Scientist: The target is an ATP-cone domain-containing protein from Candidatus Woesebacteria, possibly just one domain of it, and the binder is a nanobody.

Target sequence: MKVKKRDESFEEWSFDKLIVSISKSGVPIEDAQKIAENIESWVLAKDSKFITSVEIRDKVIEALSKSFPSEASCYSFYKKG

Starting nanobody: QVQLVESGGGLVQAGGSLRLSCAASRRGVTIISMAWFRQAPGKEREFVAKIRWVSGRATYGDSVKGRFTISRDNAEYLVYLQMDSLKPEDTAVYYCAARVISISGGTFTFGFYWGQGTQVTVSS

Where is the site?

Colleague: On the target's helices, where hydrophobic Phe15, Val20 and Ile29 lie among polar residues such as Ser23 and Gln33 and acidic Asp16, Glu37 and Glu40. Numbering is sequential along each chain, with no antibody scheme. All structures and binding changes here are computed, and none is confirmed by measurement.

Scientist: Each variant mutates the parent sequence, meaning the best nanobody so far. What about p.Gly111Lys in CDR3, where the glycine has no lasting target contact?

Colleague: It scores above the start and becomes the parent sequence. Lys111 makes no lasting contact either, but elsewhere the nanobody's Ile32 meets target Phe15, and the backbones of its Ile31 and Val54 hydrogen-bond to target Gln33 and Glu37, respectively. Its Arg57 loses a salt bridge to that glutamate. Replacing a flexible glycine may help indirectly by settling the loop.

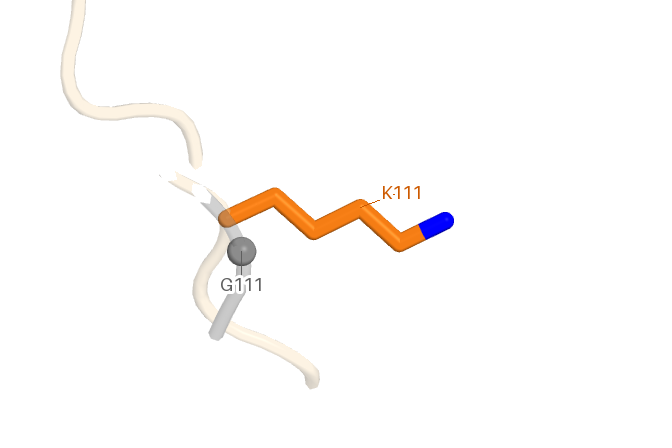
The p.Gly111Lys site, with the old residue gray and the new orange; target residues, blue in these close-ups, are too distant to appear. Throughout, dashed lines are the polar contacts of just the one model drawn; the description keeps to bonds found in a majority of the models.

Scientist: Take p.Ile101Trp with p.Phe108Leu, both in CDR3. Ile101 rests against target Ile29, and Phe108 covers target Val20, Ser23 and Lys24.

Colleague: The pair is predicted to diminish binding sharply. Trp101 touches target Ile29 and Glu30 and hydrogen-bonds to Gln33, but Leu108 abandons the ring's patch for Ile29, which the nanobody's Ile103 no longer reaches. Crowding and loss of the ring could both contribute.

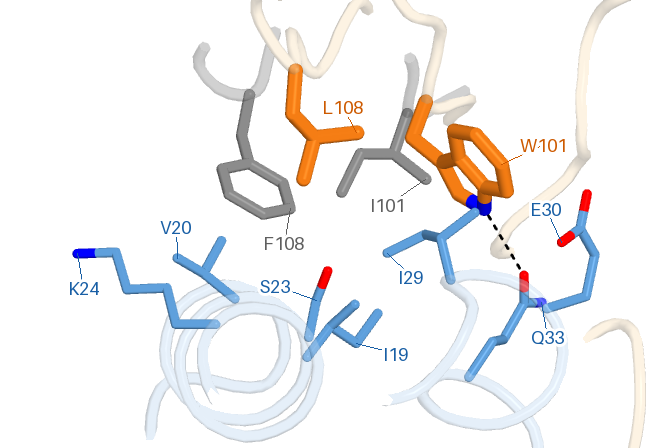
The p.Ile101Trp and p.Phe108Leu mutations near target Val20, Ser23, Lys24, Ile29 and Gln33.

Scientist: And p.Phe108Leu with p.Thr30Ser? In the parent sequence, CDR1's Thr30 only grazes target Ile29, Glu30 and Gln33.

Colleague: That scores below the parent sequence. Ser30 grazes the same residues, while Leu108 touches target Val20 and Ile29 but misses Ser23 and Lys24. Leucine probably covers this surface less well than a broad ring, though the serine's effect isn't separated out.

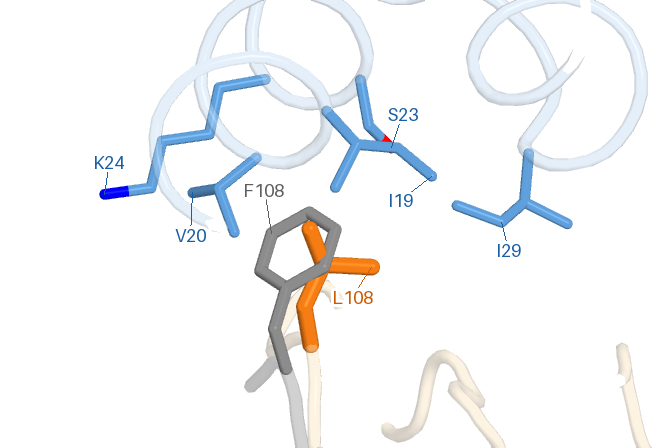
The p.Phe108Leu mutation beside target Val20, Ser23, Lys24 and Ile29.

Scientist: What does p.Phe108Asn do alone, on that same patch?

Colleague: It is expected to reduce affinity greatly, and no reliable bound arrangement emerges. A small polar amide presumably cannot replace the ring's contact with target Val20 and the hydrocarbon stem of Lys24.

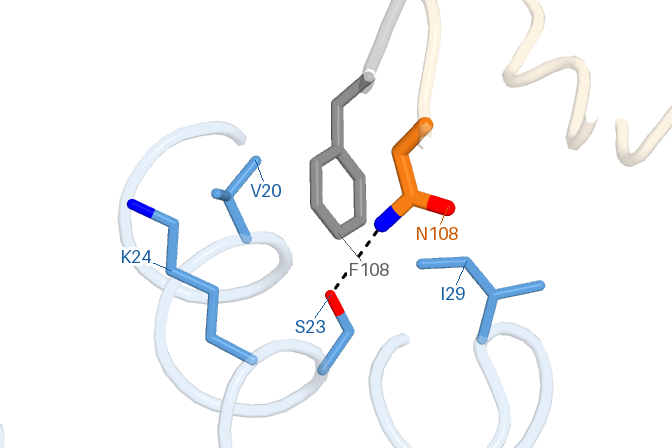
The p.Phe108Asn mutation with target Val20, Ser23, Lys24 and Ile29.

Scientist: How about p.Ile103Leu? That CDR3 isoleucine leans on target Ile29.

Colleague: It scores about level, so the parent sequence stays. Leu103 only brushes target Ile29, but the nanobody's Phe108 now reaches that residue, perhaps compensating.

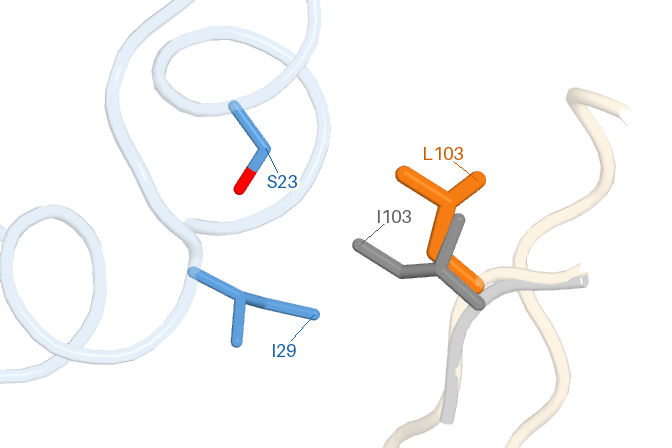
The p.Ile103Leu mutation near target Ser23 and Ile29.

Scientist: In CDR2, consider p.Arg52Asn with p.Val54Arg. Arg52 lies against target Phe15 and Glu37 and forms a salt bridge with Glu40. Val54 contacts target Gln33, Lys34 and Glu37, with that backbone hydrogen bond.

Colleague: This variant scores far below the parent sequence, and its placement is uncertain. Asparagine lacks arginine's reach and charge, while an arginine at 54 may fit poorly beside target Lys34. Either could be responsible.

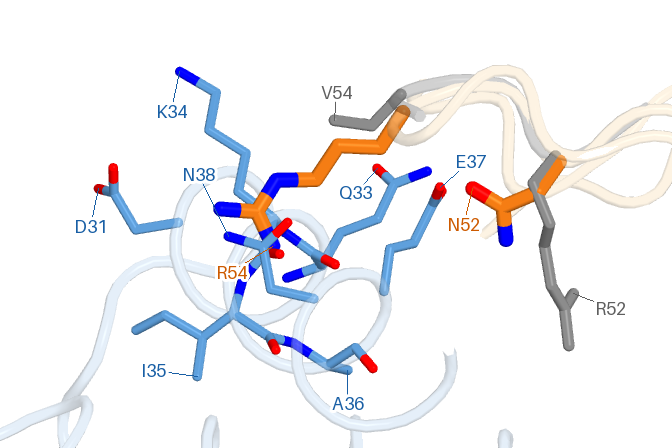
The p.Arg52Asn and p.Val54Arg mutations, overlaid on the parent sequence's pose, near target Gln33, Lys34 and Glu37.

Scientist: And p.Arg52Tyr by itself, facing target Phe15, Glu37 and Glu40?

Colleague: It is expected to hurt. Tyr52 still lies against target Phe15 and Glu37, but offers Glu40 a hydrogen bond in place of the salt bridge. That suggests the positive charge matters beyond filling the space.

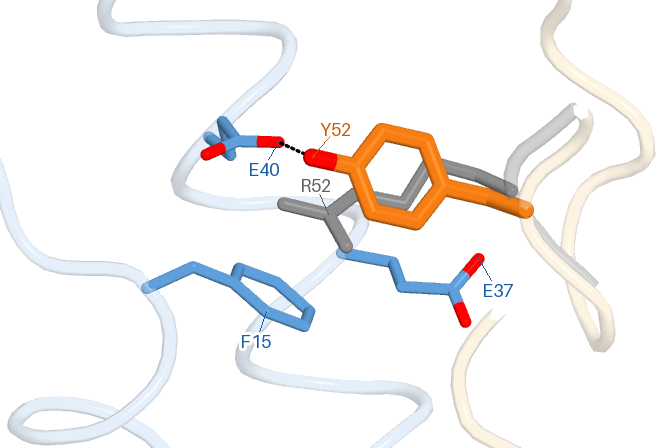
The p.Arg52Tyr mutation with target Phe15, Glu37 and Glu40.

Scientist: What of p.Gly106Asn with p.Lys111Pro? Neither CDR3 residue has a persistent target contact.

Colleague: Predicted binding is essentially unchanged, and neither is kept. Asn106 skims target Lys24, and Pro111 makes no stable contact. Proline also restricts the backbone, which fits the idea that position 111 acts through loop shape, although this pair cannot establish it.

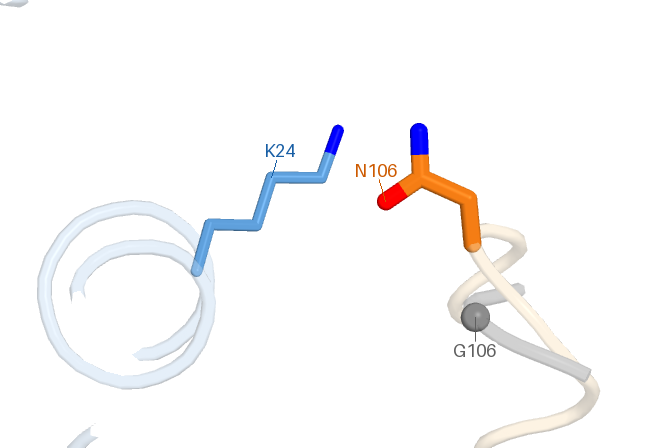
The p.Gly106Asn mutation near target Lys24.

Scientist: Suppose p.Ile32Asn accompanies p.Ile103Leu. CDR1's Ile32 touches target Phe15 and Gln33, and Ile103 touches target Ile29.

Colleague: That is predicted to diminish binding severely, with no dependable model of the complex. Since p.Ile103Leu alone is about neutral, the asparagine is the likelier cause, probably because a polar amide is a poor partner for target Phe15.

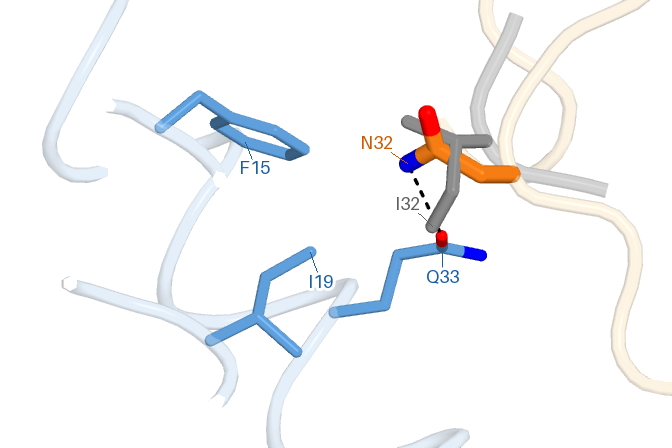
The p.Ile32Asn mutation beside target Phe15, Ile19 and Gln33.

Scientist: What happens with p.Trp53Tyr? This CDR2 tryptophan has only glancing contact with target Gln33 and Glu37.

Colleague: It scores much like the parent sequence and isn't adopted. Tyr53 touches the same residues just as lightly, so either ring seems adequate at this fringe.

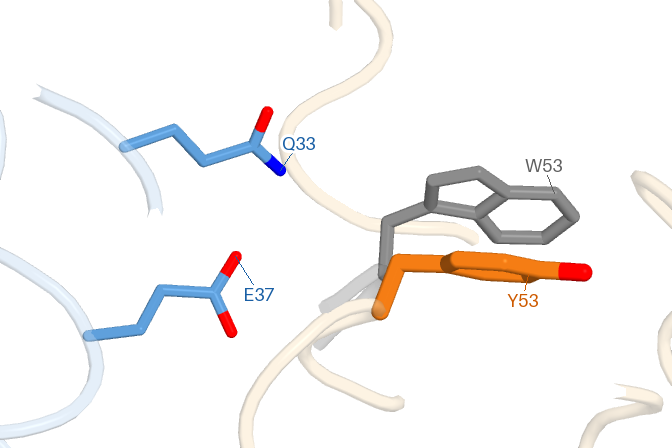
The p.Trp53Tyr mutation near target Gln33 and Glu37.

Scientist: Then p.Thr30Val with p.Arg57Lys? Thr30 brushes target Ile29, Glu30 and Gln33, while CDR2's Arg57 now rests on target Leu44.

Colleague: Together they are expected to reduce affinity. Val30 settles against target Ile29, but Lys57 merely skims Glu37 and Ser41. The nanobody's Ile31 and Val54 lose their backbone hydrogen bonds, and Val54 loses its packing against target Glu37. Those losses probably outweigh the added hydrophobic contact, whichever mutation causes them.

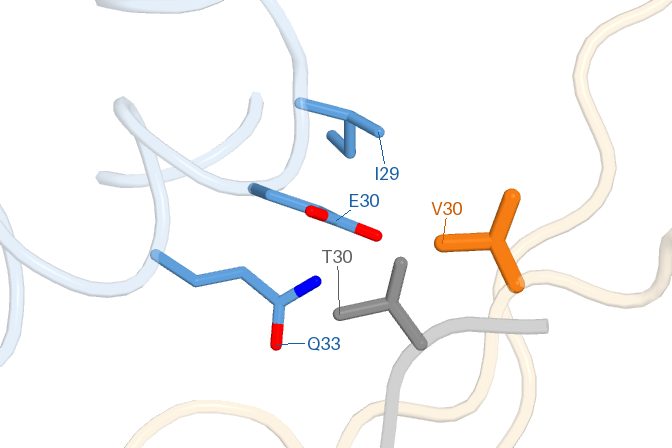
The p.Thr30Val mutation with target Ile29, Glu30 and Gln33.

Scientist: Consider p.Ile103Pro with p.Phe108Met, replacing the residues against target Ile29 and the Val20, Ser23 and Lys24 patch.

Colleague: The variant scores far below the parent sequence and cannot be placed with confidence. Proline may distort CDR3, and flexible methionine lacks the ring's flat face, but their effects aren't separable.

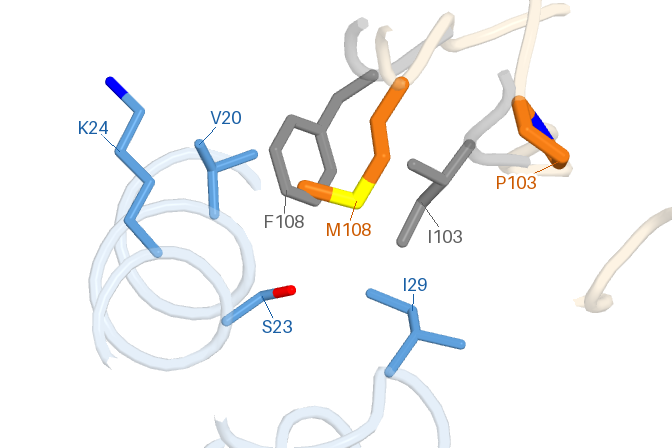
The p.Ile103Pro and p.Phe108Met mutations near target Val20, Ser23, Lys24 and Ile29.

Scientist: How does p.Ile32Phe fare with p.Ile103Arg? Those isoleucines meet target Phe15 and Gln33, and target Ile29, respectively.

Colleague: They are expected to hurt badly, and the binding geometry is unresolved. Phenylalanine might be too bulky beside target Phe15, or arginine's charge might suit Ile29 poorly, or both.

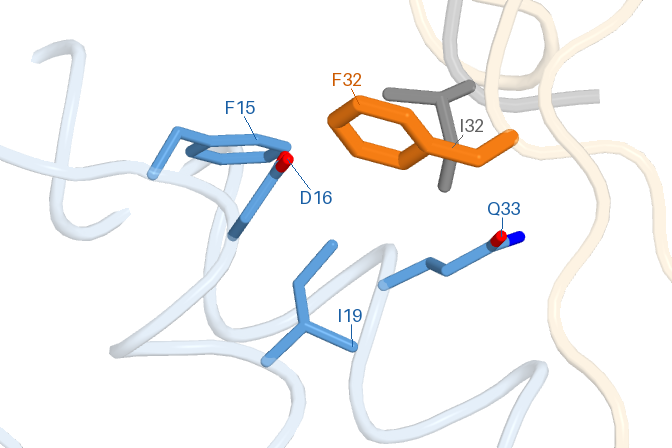
The p.Ile32Phe mutation among target Phe15, Asp16, Ile19 and Gln33.

Scientist: And p.Arg52Ile, replacing the residue that spans target Phe15, Glu37 and Glu40?

Colleague: A large drop in affinity is predicted, with no trustworthy pose. Short, nonpolar isoleucine can offer target Glu40 neither a salt bridge nor a hydrogen bond, which may explain why it fares worse than tyrosine.

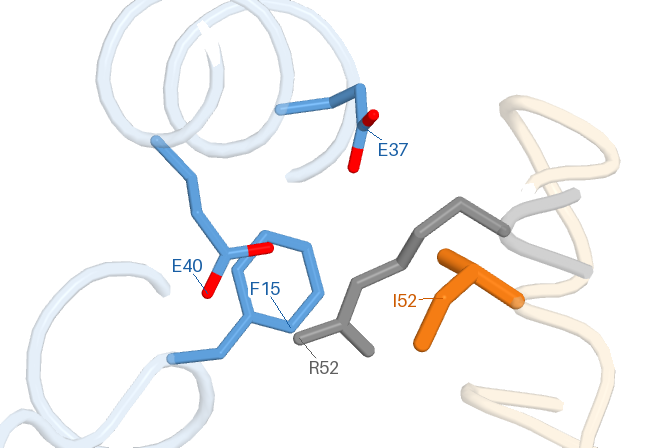
The p.Arg52Ile mutation with target Phe15, Glu37 and Glu40.

Scientist: What about p.Thr107Arg with p.Phe108Tyr? CDR3's Thr107 has no stable target contact, and Phe108 covers target Val20, Ser23 and Lys24.

Colleague: This is predicted to boost binding, and both mutations enter the parent sequence. Tyr108 keeps the ring's contacts and adds a hydrogen bond to target Ser23, while Arg107 makes no lasting contact. A ring with a hydroxyl plausibly suits this partly polar patch, though the arginine could contribute indirectly.

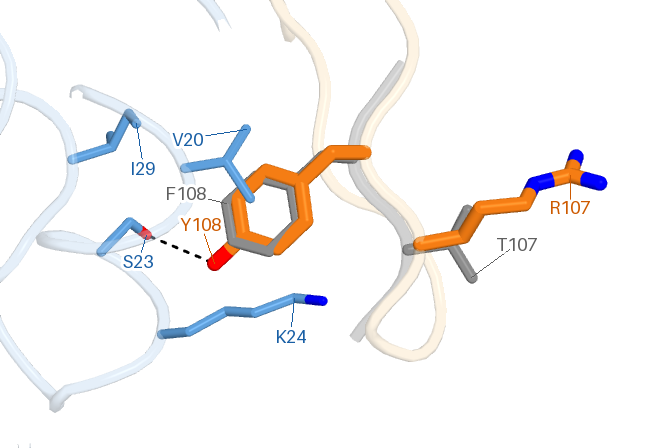
The p.Thr107Arg and p.Phe108Tyr mutations near target Val20, Ser23, Lys24 and Ile29.

Scientist: In CDR1, what does p.Ile31His do? Ile31 hydrogen-bonds to target Gln33 through its backbone.

Colleague: It scores below the new parent sequence. His31 only grazes target Gln33. The nanobody's Thr30 gains contact with target Ile29, but its Ile32 leaves target Phe15, and its Val54 loses both packing and hydrogen bonding with target Glu37. The isoleucine may therefore help position the surrounding loops.

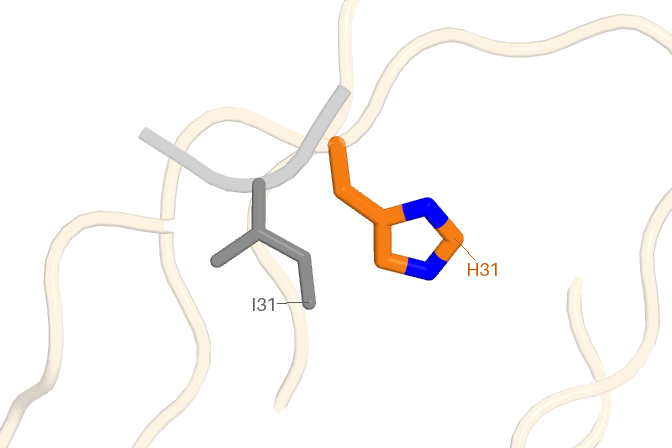
The p.Ile31His site, with no target residue near enough to be drawn.

Scientist: Take p.Arg99Ser with p.Tyr108Ser. CDR3's Arg99 forms a salt bridge with target Asp16, and Tyr108 covers target Val20, Ser23 and Lys24, hydrogen-bonding to the serine.

Colleague: These are expected to reduce affinity drastically, leaving no credible bound model. Serines supply neither the charge nor the broad surface, so both losses may count.

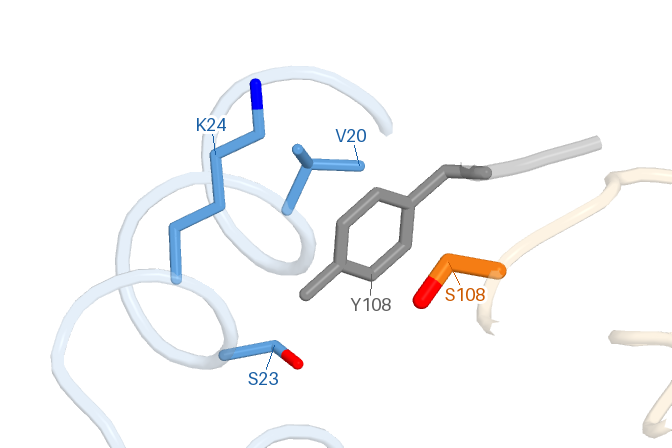
The p.Tyr108Ser mutation, overlaid on the parent sequence's pose, beside target Val20, Ser23 and Lys24.

Scientist: And p.Ile101Leu with p.Phe112Met in CDR3? Ile101 touches target Ile29, while Phe112 has no consistent target contact.

Colleague: The pair is expected to enhance affinity, and both are kept. Leu101 still touches target Ile29, and Met112 makes no consistent contact. The contacts don't explain the gain or show which mutation provides it.

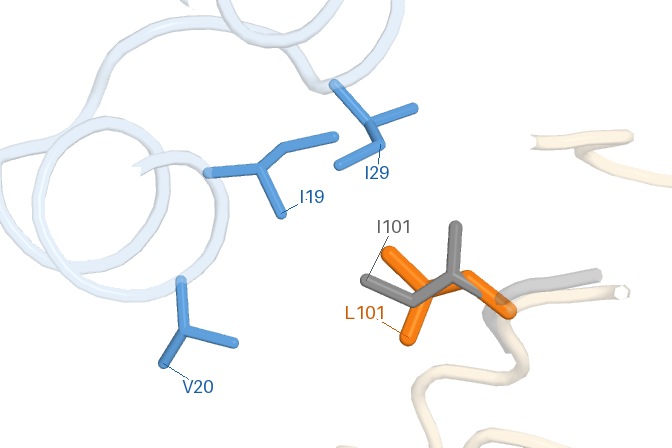
The p.Ile101Leu mutation near target Ile19, Val20 and Ile29.

Scientist: Which design is best overall?

Colleague: That last variant, carrying p.Ile101Leu, p.Thr107Arg, p.Phe108Tyr, p.Gly111Lys and p.Phe112Met. It scores far above the start, and its interface is predicted with confidence.

Final nanobody: QVQLVESGGGLVQAGGSLRLSCAASRRGVTIISMAWFRQAPGKEREFVAKIRWVSGRATYGDSVKGRFTISRDNAEYLVYLQMDSLKPEDTAVYYCAARVLSISGGRYTFKMYWGQGTQVTVSS

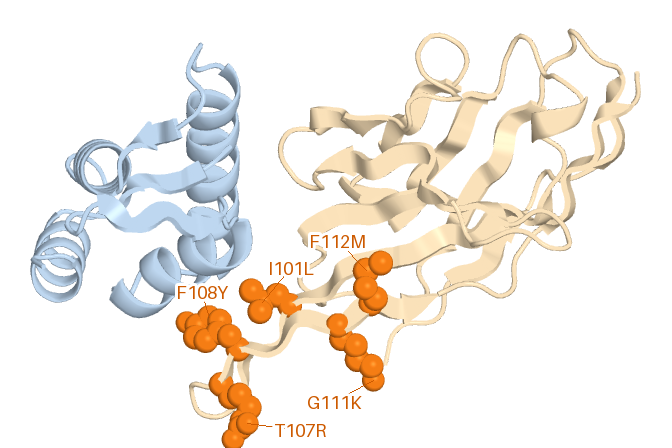
The final complex, with the target pale blue, the nanobody pale orange and the side chains that differ from the start as orange spheres.

Scientist: So what does this target want from a binder?

Colleague: The predictions favor an aromatic ring at nanobody position 108 over target Val20, Ser23 and Lys24, with tyrosine in the best design. They also favor arginine at 52, long enough to lie along target Phe15 and charged to pair with Glu40. Medium-sized aliphatic residues appear to suit the hydrophobic spots: Ile32 against target Phe15, and Leu101 and Ile103 against target Ile29. Ile31 and Val54 supply backbone hydrogen bonds to target Gln33 and Glu37.

The final model also pairs the nanobody's Arg99 with target Asp16, Ser55 with target Glu37, Arg57 with target Ser41, and Phe110 with target Asp16, Ile19 and Val20, though no variant isolates their contributions.

The predictions argue against losing the ring at 108 or the charge at 52, and against histidine at 31 or asparagine at 32. With less certainty, since they appear only in pairs, they disfavor bulky rings at 32 and 101, and proline or arginine at 103. Position 53 tolerates a ring swap, and CDR3 positions without direct contact, such as 111, can still improve predicted binding.